The target is a copper-transporting P-type ATPase.

Target sequence: MKKTYKIEVDCANCANLMEDAARKTPGVASATVNFMTQKMNVEFEEGQDPGQVMKAVLKACRKVEPDCEIEL

Starting antibody Fv, with each chain numbered sequentially: VH: QVQLVQSGAEVKKPGASVKVSCKAFGYTFTSYKMHWVRQAPGQGLEWVGWIILRFGVTNYAQKFQGRVTMTRDTSISTAYMELSRLRSDDTAVYYCARSLNLKGILDIWGQGTMVTVSS VL: DIQMTQSPSSVSASVGDRVTIACRASESISDRLNWYQQRPGKAPQLLIYAASNLQSGVPSRFSGSGSGTDFTLTINSLQPEDFATYYCQQKGNMRMTFGGGTKLEIK

Predicted complex (target, then binder):
């Protein structure tokens, strides 16, 4: 299952860091963050609750960038 | 000097649209977001939305979704806010204000544009 | 949306007084809370950012404190130019909200 989320990122490198943090989060099969569109695309592993996985994604992103915001 | 200069006051009838401009001086326009904030007479501040000036990506307050459009022209360092299907409770001063970082710090404000909606 | 409850809605005070204004967020916003001053007929001006940092050019009699859900603006030794309306504003998510405002009036 794939979902798209709004994300606030200040630079292209920042977008890459958020993408990497999302990809490393348990329950995420793949993720991309696009700096130009301010969108995060997430593909979830089978049987995962997107709401709970995305709370973990946001937490992981905030370890890298404390002010990171994802609209959940 | 850093400043935001807005277009002049507008008087509109219900059902019309209004487009307010905000021209930036003295800084790199595309490095910032532009926010729009309104204030009805005797009331508090109400956030309308923001635009990322470099890319044109917008985020609107839910109340205004479907009625507001924020745009910009980077060649003249000018941001715009258009509000459609006006009604009397849209009467307010509309401010533009810039932010740089993710903390939403509005450090420079325009002088405001009074929009009056009346029959 | 994160709601901001600002109190009091108005306060009467004399020149030289200390005034404290409070804002409470409906959920934790860490330090992502900014304060603005608005004089009658003027645009708002940034006063305090990220809960406690004084904006350049703002007098040291202004201070901010708090984190999480509870935030305070303190004005020591009020001056005539401080009689204005004060607003808090959150950025705990992508959508901002302002507190309802506190009108500070001369007694």
């Amino acid at each position: 299952m794939k979902k798209t989320y709004k994300i606030e990122v200040d630079c292209a490198n920042c977008a890459n860091l958020m993408e990497d943090a999302a990809r490393k989060t348990p329950g995420v099969a793949s993720a991309t963050v696009n700096f130009m569109t301010q969108k995060m695309n997430v593909e979830f592993e089978e049987g995962q609750d997107p709401g709970q996985v995305m709370k973990a994604v946001l937490k992981a992103c905030r370890k890298v960038e404390p002010d990171c915001e994802i609209e959940l | 000097q850093v400043q935001l200069v807005q277009s002049g006051a507008e008087v509109k009838k219900p059902g019309a649209s209004v487009k307010v401009s905000c021209k930036a001086f003295g800084y790199t326009f595309t490095s910032y977001k532009m926010h729009w904030v309104r204030q009805a007479p005797g009331q508090g501040l109400e956030w309308v939305g923001w635009i990322i000036l470099r890319f044109g990506v917008t985020n609107y307050a839910q109340k205004f979704q479907g009625r507001v459009t924020m745009t910009r022209d980077t060649s003249i360092s000018t941001a715009y806010m258009e509000l459609s299907r006006l009604r009397s409770d849209d009467t307010a001063v509309y401010y533009c204000a810039r932010s740089l970082n993710l903390k939403g710090i509005l450090d420079i404000w325009g002088q405001g544009t009074m929009v009056t909606v009346s029959s | 949306d994160i709601q901001m409850t600002q109190s009091p809605s108005s306060v009467s005070a004399s020149v030289g007084d200390r005034v404290t204004i409070a804002c409470r967020a409906s959920e934790s916003i860490s330090d992502r809370l900014n304060w603005y001053q608005q004089r009658p007929g003027k645009a708002p001006q940034l006063l305090i950012y990220a809960a406690s940092n004084l904006q350049s050019g703002v007098p040291s009699r202004f201070s901010g404190s708090g984190s999480g859900t509870d935030f305070t603006l303190t004005i020591n030794s009020l001056q005539p130019e401080d009689f204005a309306t004060y607003y808090c504003q959150q950025k705990g998510n992508m959508r901002m909200t302002f507190g309802g405002g506190t009108k500070l009036e001369i007694k």

All structures and binding outcomes described here were predicted by computer, and none was measured in an experiment.

## Round 1

The first mutations were heavy-chain Trp50→Pro, Phe55→Arg and Leu102→His. Trp50 had rested against target Glu8, Phe55 against target Phe35 and Met36, and Leu102 against target Glu8, Asp10, Glu65 and Asp67. Computed binding went down sharply from the start. No reliable bound structure emerged, perhaps because three hydrophobic contacts were disturbed at once.

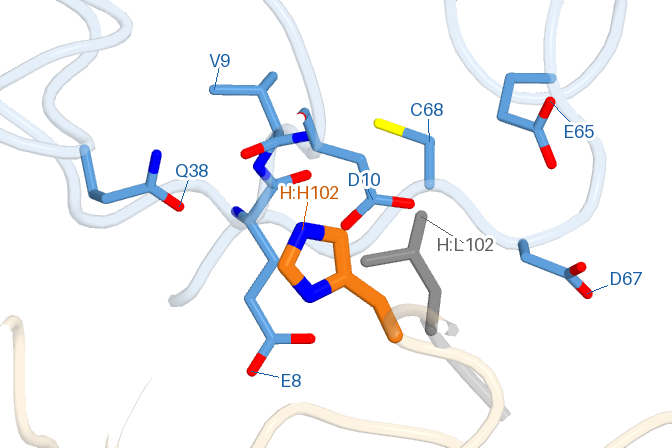
Heavy-chain Leu102→His, with the old side chain gray, the new one orange and target residues, including Glu8, Asp10, Glu65 and Asp67, blue. The close-ups each come from a single predicted structure, whose polar contacts are dashed; the description keeps to bonds found in a majority of the models.

## Round 2

Heavy-chain Phe55→Arg was paired with heavy-chain Asn101→Ser. Phe55 had covered target Phe35 and Met36, while Asn101 only grazed target Asp10. The result was a large predicted loss, again without a dependable binding mode. Charged arginine probably suited that oily patch poorly, although it was never tested alone.

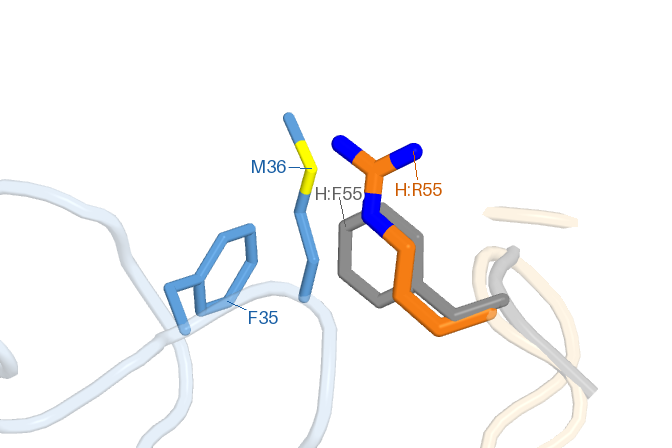
Heavy-chain Phe55→Arg beside target Phe35 and Met36.

## Round 3

Heavy-chain Ile52→Tyr altered a contact with target Gln38, and light-chain Lys91→Arg a salt bridge to target Glu8. Predicted affinity decreased. Arg91 kept the bridge, but the antibody sat differently, with Tyr52 touching target Cys11 and Cys14 and hydrogen-bonding to target Glu65. The larger ring may not have fitted the original site.

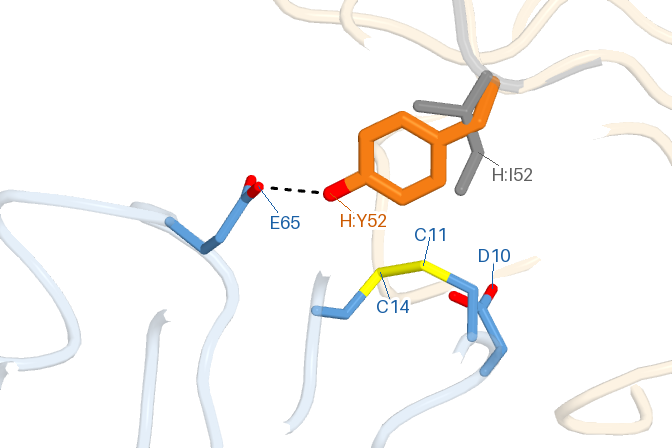
Heavy-chain Ile52→Tyr near target Cys11, Cys14 and Glu65, with the old binder overlaid on the new pose.

## Round 4

Heavy-chain Lys33→Tyr came with light-chain Met94→Phe. Lys33 had formed a salt bridge with target Glu8, and Met94 had lain across target Lys6 to Glu8 and Glu69 to Glu71. This variant was predicted to bind far more weakly and could not be placed reliably. Either the lost charge or a rigid ring replacing flexible methionine could have been responsible.

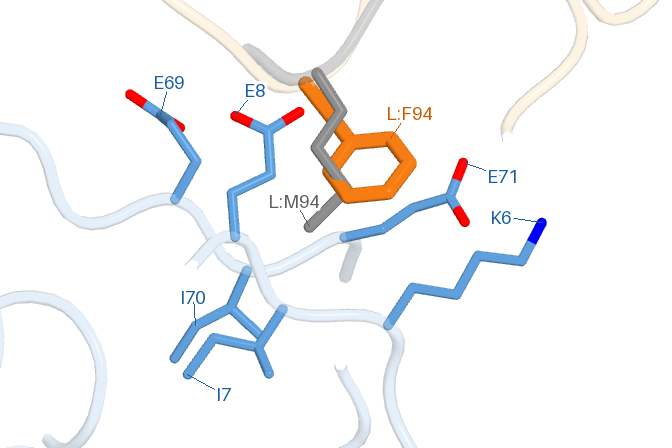
Light-chain Met94→Phe among target Lys6, Ile7, Glu8, Glu69, Ile70 and Glu71.

## Round 5

Heavy-chain Trp50→His replaced the ring against target Glu8, and light-chain Arg95→His the salt-bridge partner of target Glu71. Computed binding stayed about level, and the starting design was retained. The antibody shifted position, and neither histidine held a steady contact. Both original contacts may have been dispensable, though the shift clouded that reading.

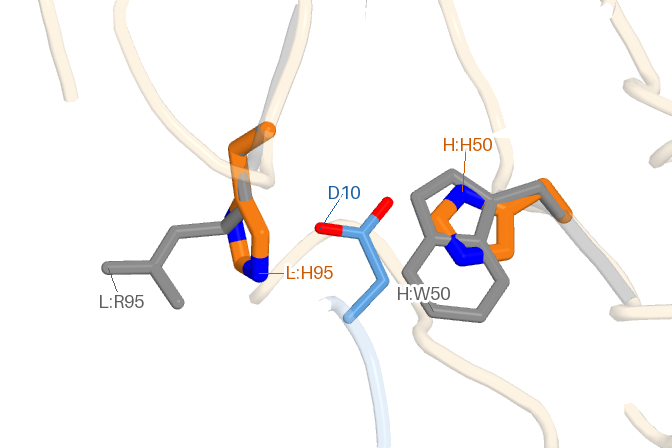
Heavy-chain Trp50→His and light-chain Arg95→His with target Asp10, the old binder overlaid on the new pose.

## Round 6

Next came heavy-chain Asn59→Trp and light-chain Asp31→Asn. Asn59 had scarcely reached target Lys6, and Asp31 had sat near the similarly negative target Asp67. The pair brought a large predicted gain and became the best design so far.

Trp59 lay against target Lys6 and Glu71, while Asn31 just brushed Asp67. Heavy-chain Lys33 gained a salt bridge to target Asp10, and light-chain Met94 lost contact with Glu71. Added buried surface and relief of charge repulsion were both plausible causes.

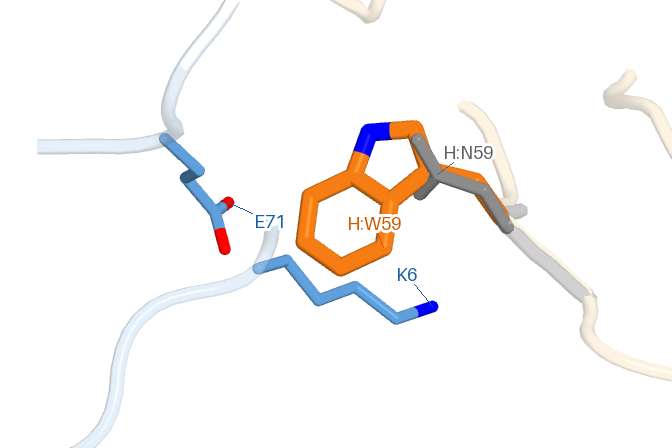
Heavy-chain Asn59→Trp beside target Lys6 and Glu71.

## Round 7

The heavy chain received Lys33→Tyr, Trp59→Asn and Asn101→Asp. Lys33 had bridged to target Glu8 and Asp10, Asn101 had grazed both, and Trp59 had touched target Lys6 and Glu71. Predicted affinity decreased steeply, leaving no trustworthy complex. Besides sacrificing the tryptophan, the mutations removed a positive charge and added a negative one beside two acids, which was probably unfavorable.

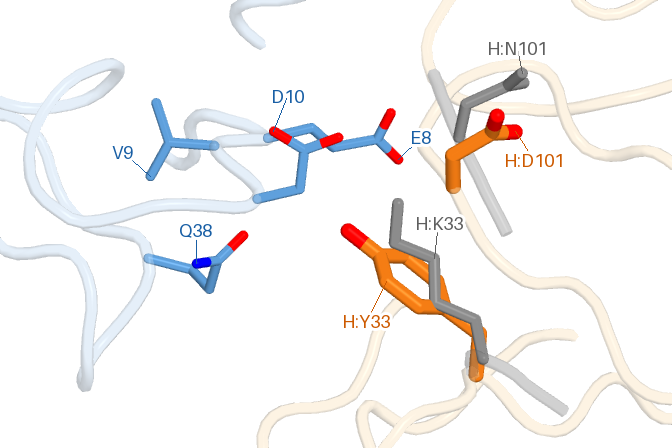
Heavy-chain Lys33→Tyr and Asn101→Asp near target Glu8, Asp10 and Gln38.

## Round 8

Heavy-chain Lys33→Tyr and Leu100→Ala joined light-chain Lys91→Tyr. Lys33 had paired with target Glu8 and Asp10, and Lys91 with target Glu8 and Glu69, while Leu100 had brushed Asp10. The combination was predicted to be very harmful, and its placement was uncertain. Neutral tyrosines presumably could not replace the lysines' attraction to this acidic cluster.

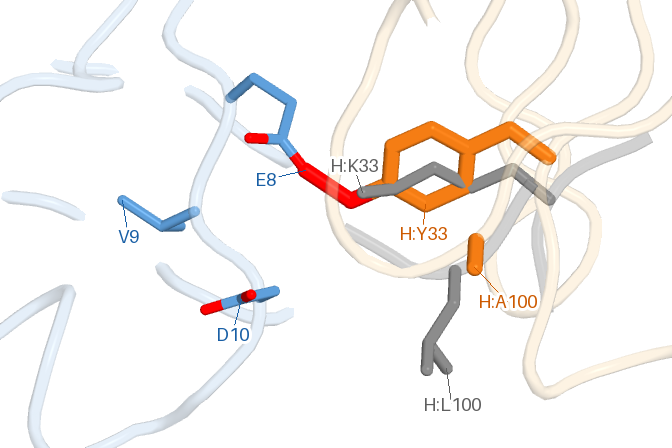
Heavy-chain Lys33→Tyr and Leu100→Ala near target Glu8, Val9 and Asp10.

## Round 9

The light chain received Arg32→Tyr, Gly92→Ala and Asn93→His. Arg32, though close to positive target Arg62, had touched target Asp67 and hydrogen-bonded to the backbone of target Pro66. Gly92 had grazed target Arg62 and Glu69, and Asn93 had made a backbone hydrogen bond with Glu69.

Computed binding went far down. Yet Tyr32 hydrogen-bonded to Asp67, Ala92 still grazed Glu69 and His93 kept the backbone bond. These contacts explained little, although losing a positive charge near acids may have mattered.

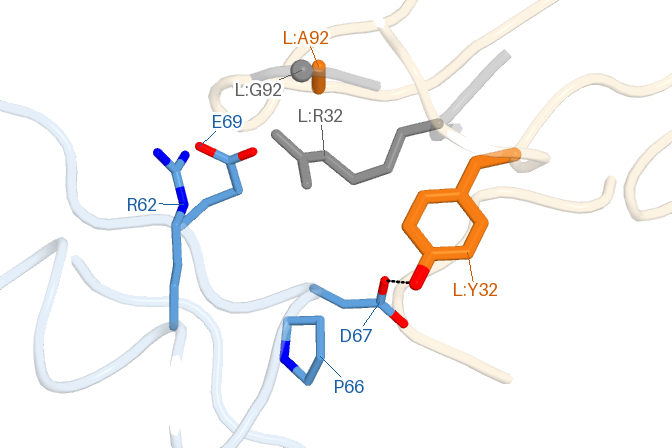
Light-chain Arg32→Tyr and Gly92→Ala near target Arg62, Pro66, Asp67 and Glu69.

## Round 10

Heavy-chain Trp59→Asn changed the residue against target Lys6 and Glu71, and light-chain Gly92→Gln one that skimmed target Arg62 and Glu69. A large predicted loss followed, with no credible bound arrangement. The missing ring was a likely contributor, and glutamine may also have crowded the glycine's site.

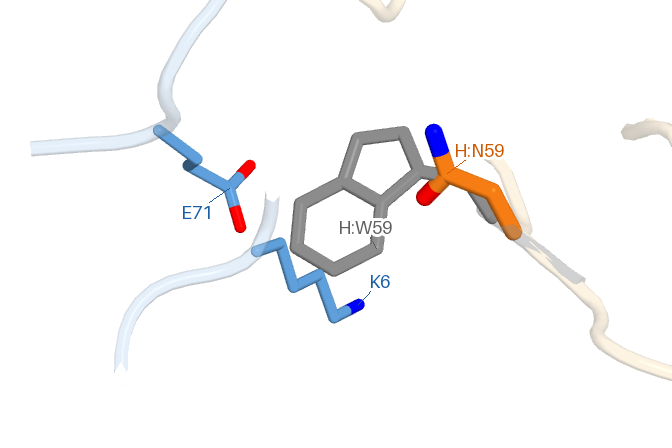
Heavy-chain Trp59→Asn beside target Lys6 and Glu71.

## Round 11

Heavy-chain Arg54→Lys and Val57→Ala were tried together. Arg54 had lightly touched target Phe35, and Val57 had nestled against target Thr37 and Gln38. The design was predicted to bind much more weakly. Lys54 made no lasting contact, Ala57 only skimmed target Met36 to Gln38, and light-chain Arg32 lost its bond to target Pro66. Alanine was probably too small to fill valine's place.

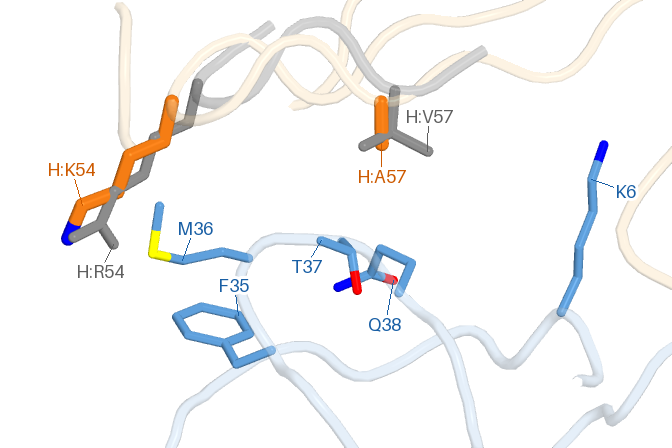
Heavy-chain Val57→Ala and Arg54→Lys near target Phe35, Met36, Thr37 and Gln38.

## Round 12

Heavy-chain Leu100→Asn and Asn101→Gly accompanied light-chain Met94→Leu. Leu100 had grazed target Asp10, and Asn101 target Glu8 and Asp10. Met94 had contacted target Lys6, Ile7, Glu8 and Glu69, with a backbone hydrogen bond to the last. Predicted affinity increased, making this the best design so far.

Asn100 had no stable contact, and Gly101 remained marginal. Leu94 touched target Lys6, Glu8, Glu69 and Glu71, without the backbone bond. A better leucine fit or a more relaxed heavy-chain loop might have explained the gain.

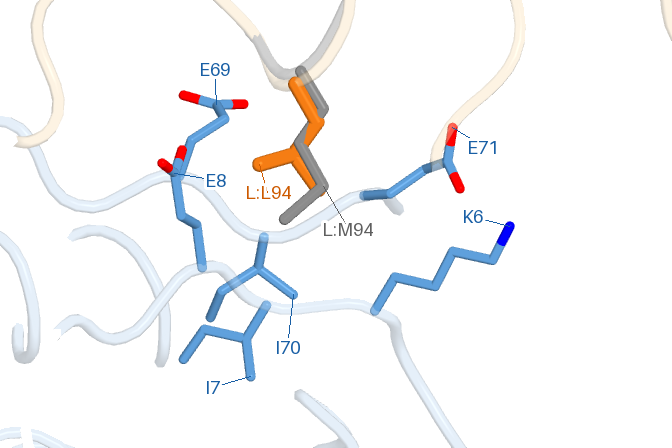
Light-chain Met94→Leu among target Lys6, Ile7, Glu8, Glu69 and Glu71.

## Round 13

Heavy-chain Phe55→Tyr and Trp59→Asn were combined with light-chain Leu94→Met. Phe55 had met target Phe35 and Met36, Trp59 now lay on target Lys6 and Gln38, and Leu94 had spanned target Lys6, Glu8, Glu69 and Glu71. The predicted loss was large.

Tyr55 touched target Cys11 and Phe35, Asn59 held no steady contact, and Met94 reached target Lys6 to Glu8. Heavy-chain Ile52 and Val57 left target Gln38 and Thr37, respectively, and both met Phe35, suggesting that their loop had settled less favorably.

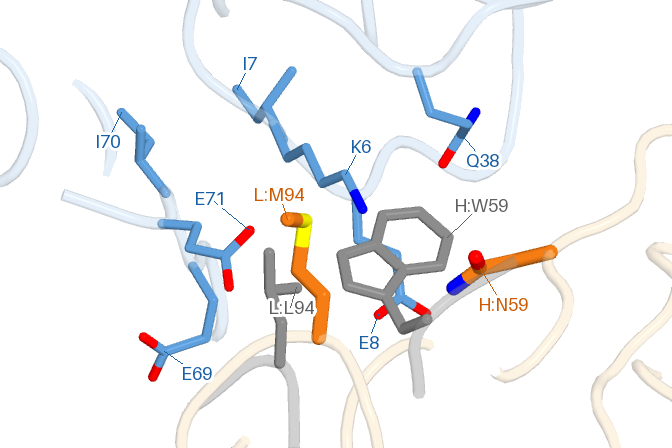
Light-chain Leu94→Met and heavy-chain Trp59→Asn near target Lys6, Glu8, Gln38, Glu69 and Glu71.

## Round 14

Heavy-chain Arg54→Glu and light-chain Asn93→Arg changed residues in faint contact with target Phe35 and Glu69, respectively. Computed binding went down markedly. Arg93 formed a salt bridge with Glu69 and Glu54 found no steady partner, so the contacts did not account for the drop. An added acid may have been unwelcome near this acidic surface.

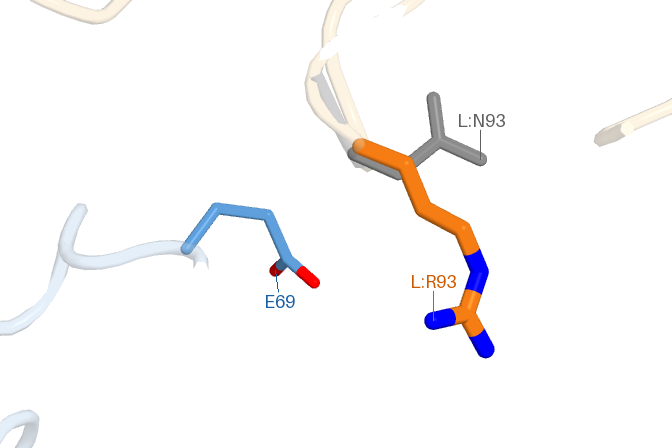
Light-chain Asn93→Arg beside target Glu69.

## Round 15

Light-chain Asn53→Thr and Met96→Leu involved residues with no persistent target contact. Together they were predicted to be helpful and were carried forward. Neither new residue engaged the target, but target Glu69 gained a salt bridge with light-chain Lys91 and backbone hydrogen bonds with light-chain Asn93 and Leu94. The effect appeared indirect, perhaps through the shape of that light-chain loop.

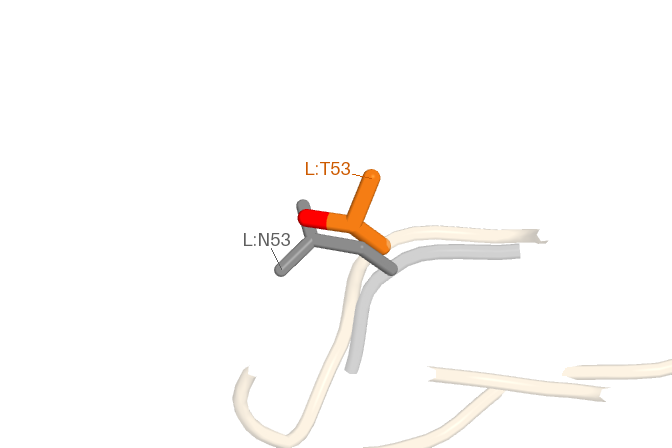
Light-chain Asn53→Thr, with no target residue near enough to be drawn.

## Round 16

Heavy-chain Trp59→Asn was paired with light-chain Gly92→Arg. Trp59 had covered target Lys6 and Gln38, and Gly92 had brushed target Glu69. Predicted affinity decreased greatly relative to the best design so far.

Asn59 hardly reached Lys6, while Arg92 bridged to Glu69 but approached positive target Arg62. Light-chain Lys91 lost its own Glu69 bridge, and light-chain Leu94 its contact with target Glu8. The new bridge thus seemed merely to displace an existing one while packing was lost.

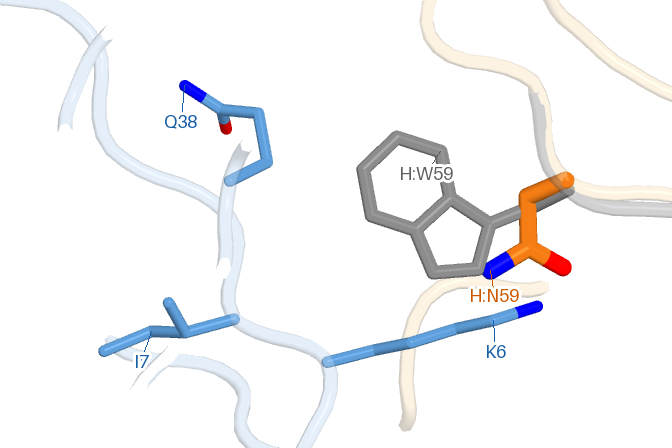
Heavy-chain Trp59→Asn near target Lys6, Ile7 and Gln38.

## Round 17

Heavy-chain Arg54→Lys altered a glancing contact with target Phe35, and light-chain Arg95→Leu the salt bridge to target Glu71. The pair was predicted to be harmless but no real improvement, and was not kept. Neither new residue held a steady contact. As in round 5, the Glu71 bridge looked expendable, and the tolerance of Lys54 pointed to heavy-chain Val57→Ala as the likelier problem in round 11.

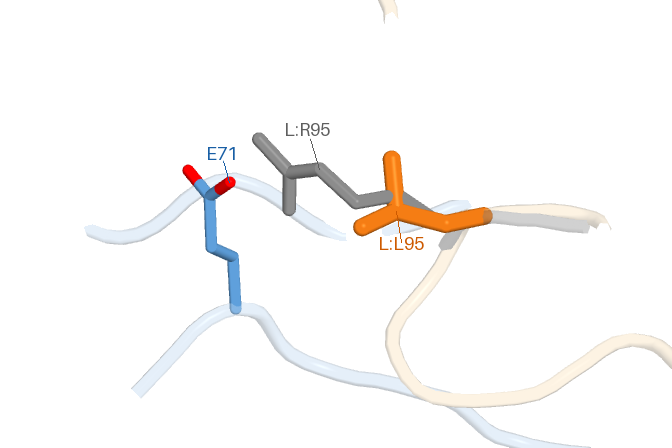
Light-chain Arg95→Leu beside target Glu71.

## The final design

The best design overall came from round 15 and was predicted to bind far more tightly than the start. It carried heavy-chain Asn59→Trp, Leu100→Asn and Asn101→Gly, with light-chain Asp31→Asn, Asn53→Thr, Met94→Leu and Met96→Leu.

Final sequence: VH: QVQLVQSGAEVKKPGASVKVSCKAFGYTFTSYKMHWVRQAPGQGLEWVGWIILRFGVTWYAQKFQGRVTMTRDTSISTAYMELSRLRSDDTAVYYCARSNGLKGILDIWGQGTMVTVSS VL: DIQMTQSPSSVSASVGDRVTIACRASESISNRLNWYQQRPGKAPQLLIYAASTLQSGVPSRFSGSGSGTDFTLTINSLQPEDFATYYCQQKGNLRLTFGGGTKLEIK

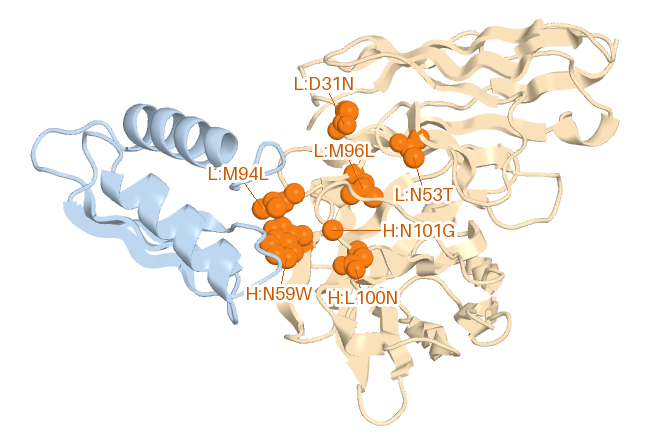
The final complex, with the target pale blue, the binder pale orange and side chains that differ from the start as orange spheres.

The predictions favored well-placed positive side chains facing the target's acidic loops: heavy-chain Lys33 at Glu8 and Asp10, heavy-chain Lys103 at Asp67, light-chain Lys91 at Glu8 and Glu69, and light-chain Arg32 at Asp67 and Glu69.

They also favored substantial hydrophobic side chains around those charges. On the heavy chain, these were Trp59 against target Lys6 and Gln38, Phe55 against target Phe35 and Met36, Ile52 and Val57 around target Gln38, and Leu102 among the acids. Light-chain Leu94 added packing and, with light-chain Asn93, backbone hydrogen bonds to target Glu69.

Since mutations always came in groups, individual effects remained inferences. Still, every variant that gave up heavy-chain Lys33, Phe55 or Trp59 suffered a large predicted loss. The predictions also argued against shrinking heavy-chain Val57, enlarging heavy-chain Ile52, placing acids near the target's acids, or adding arginine at light-chain 92 or 93 just to make another salt bridge.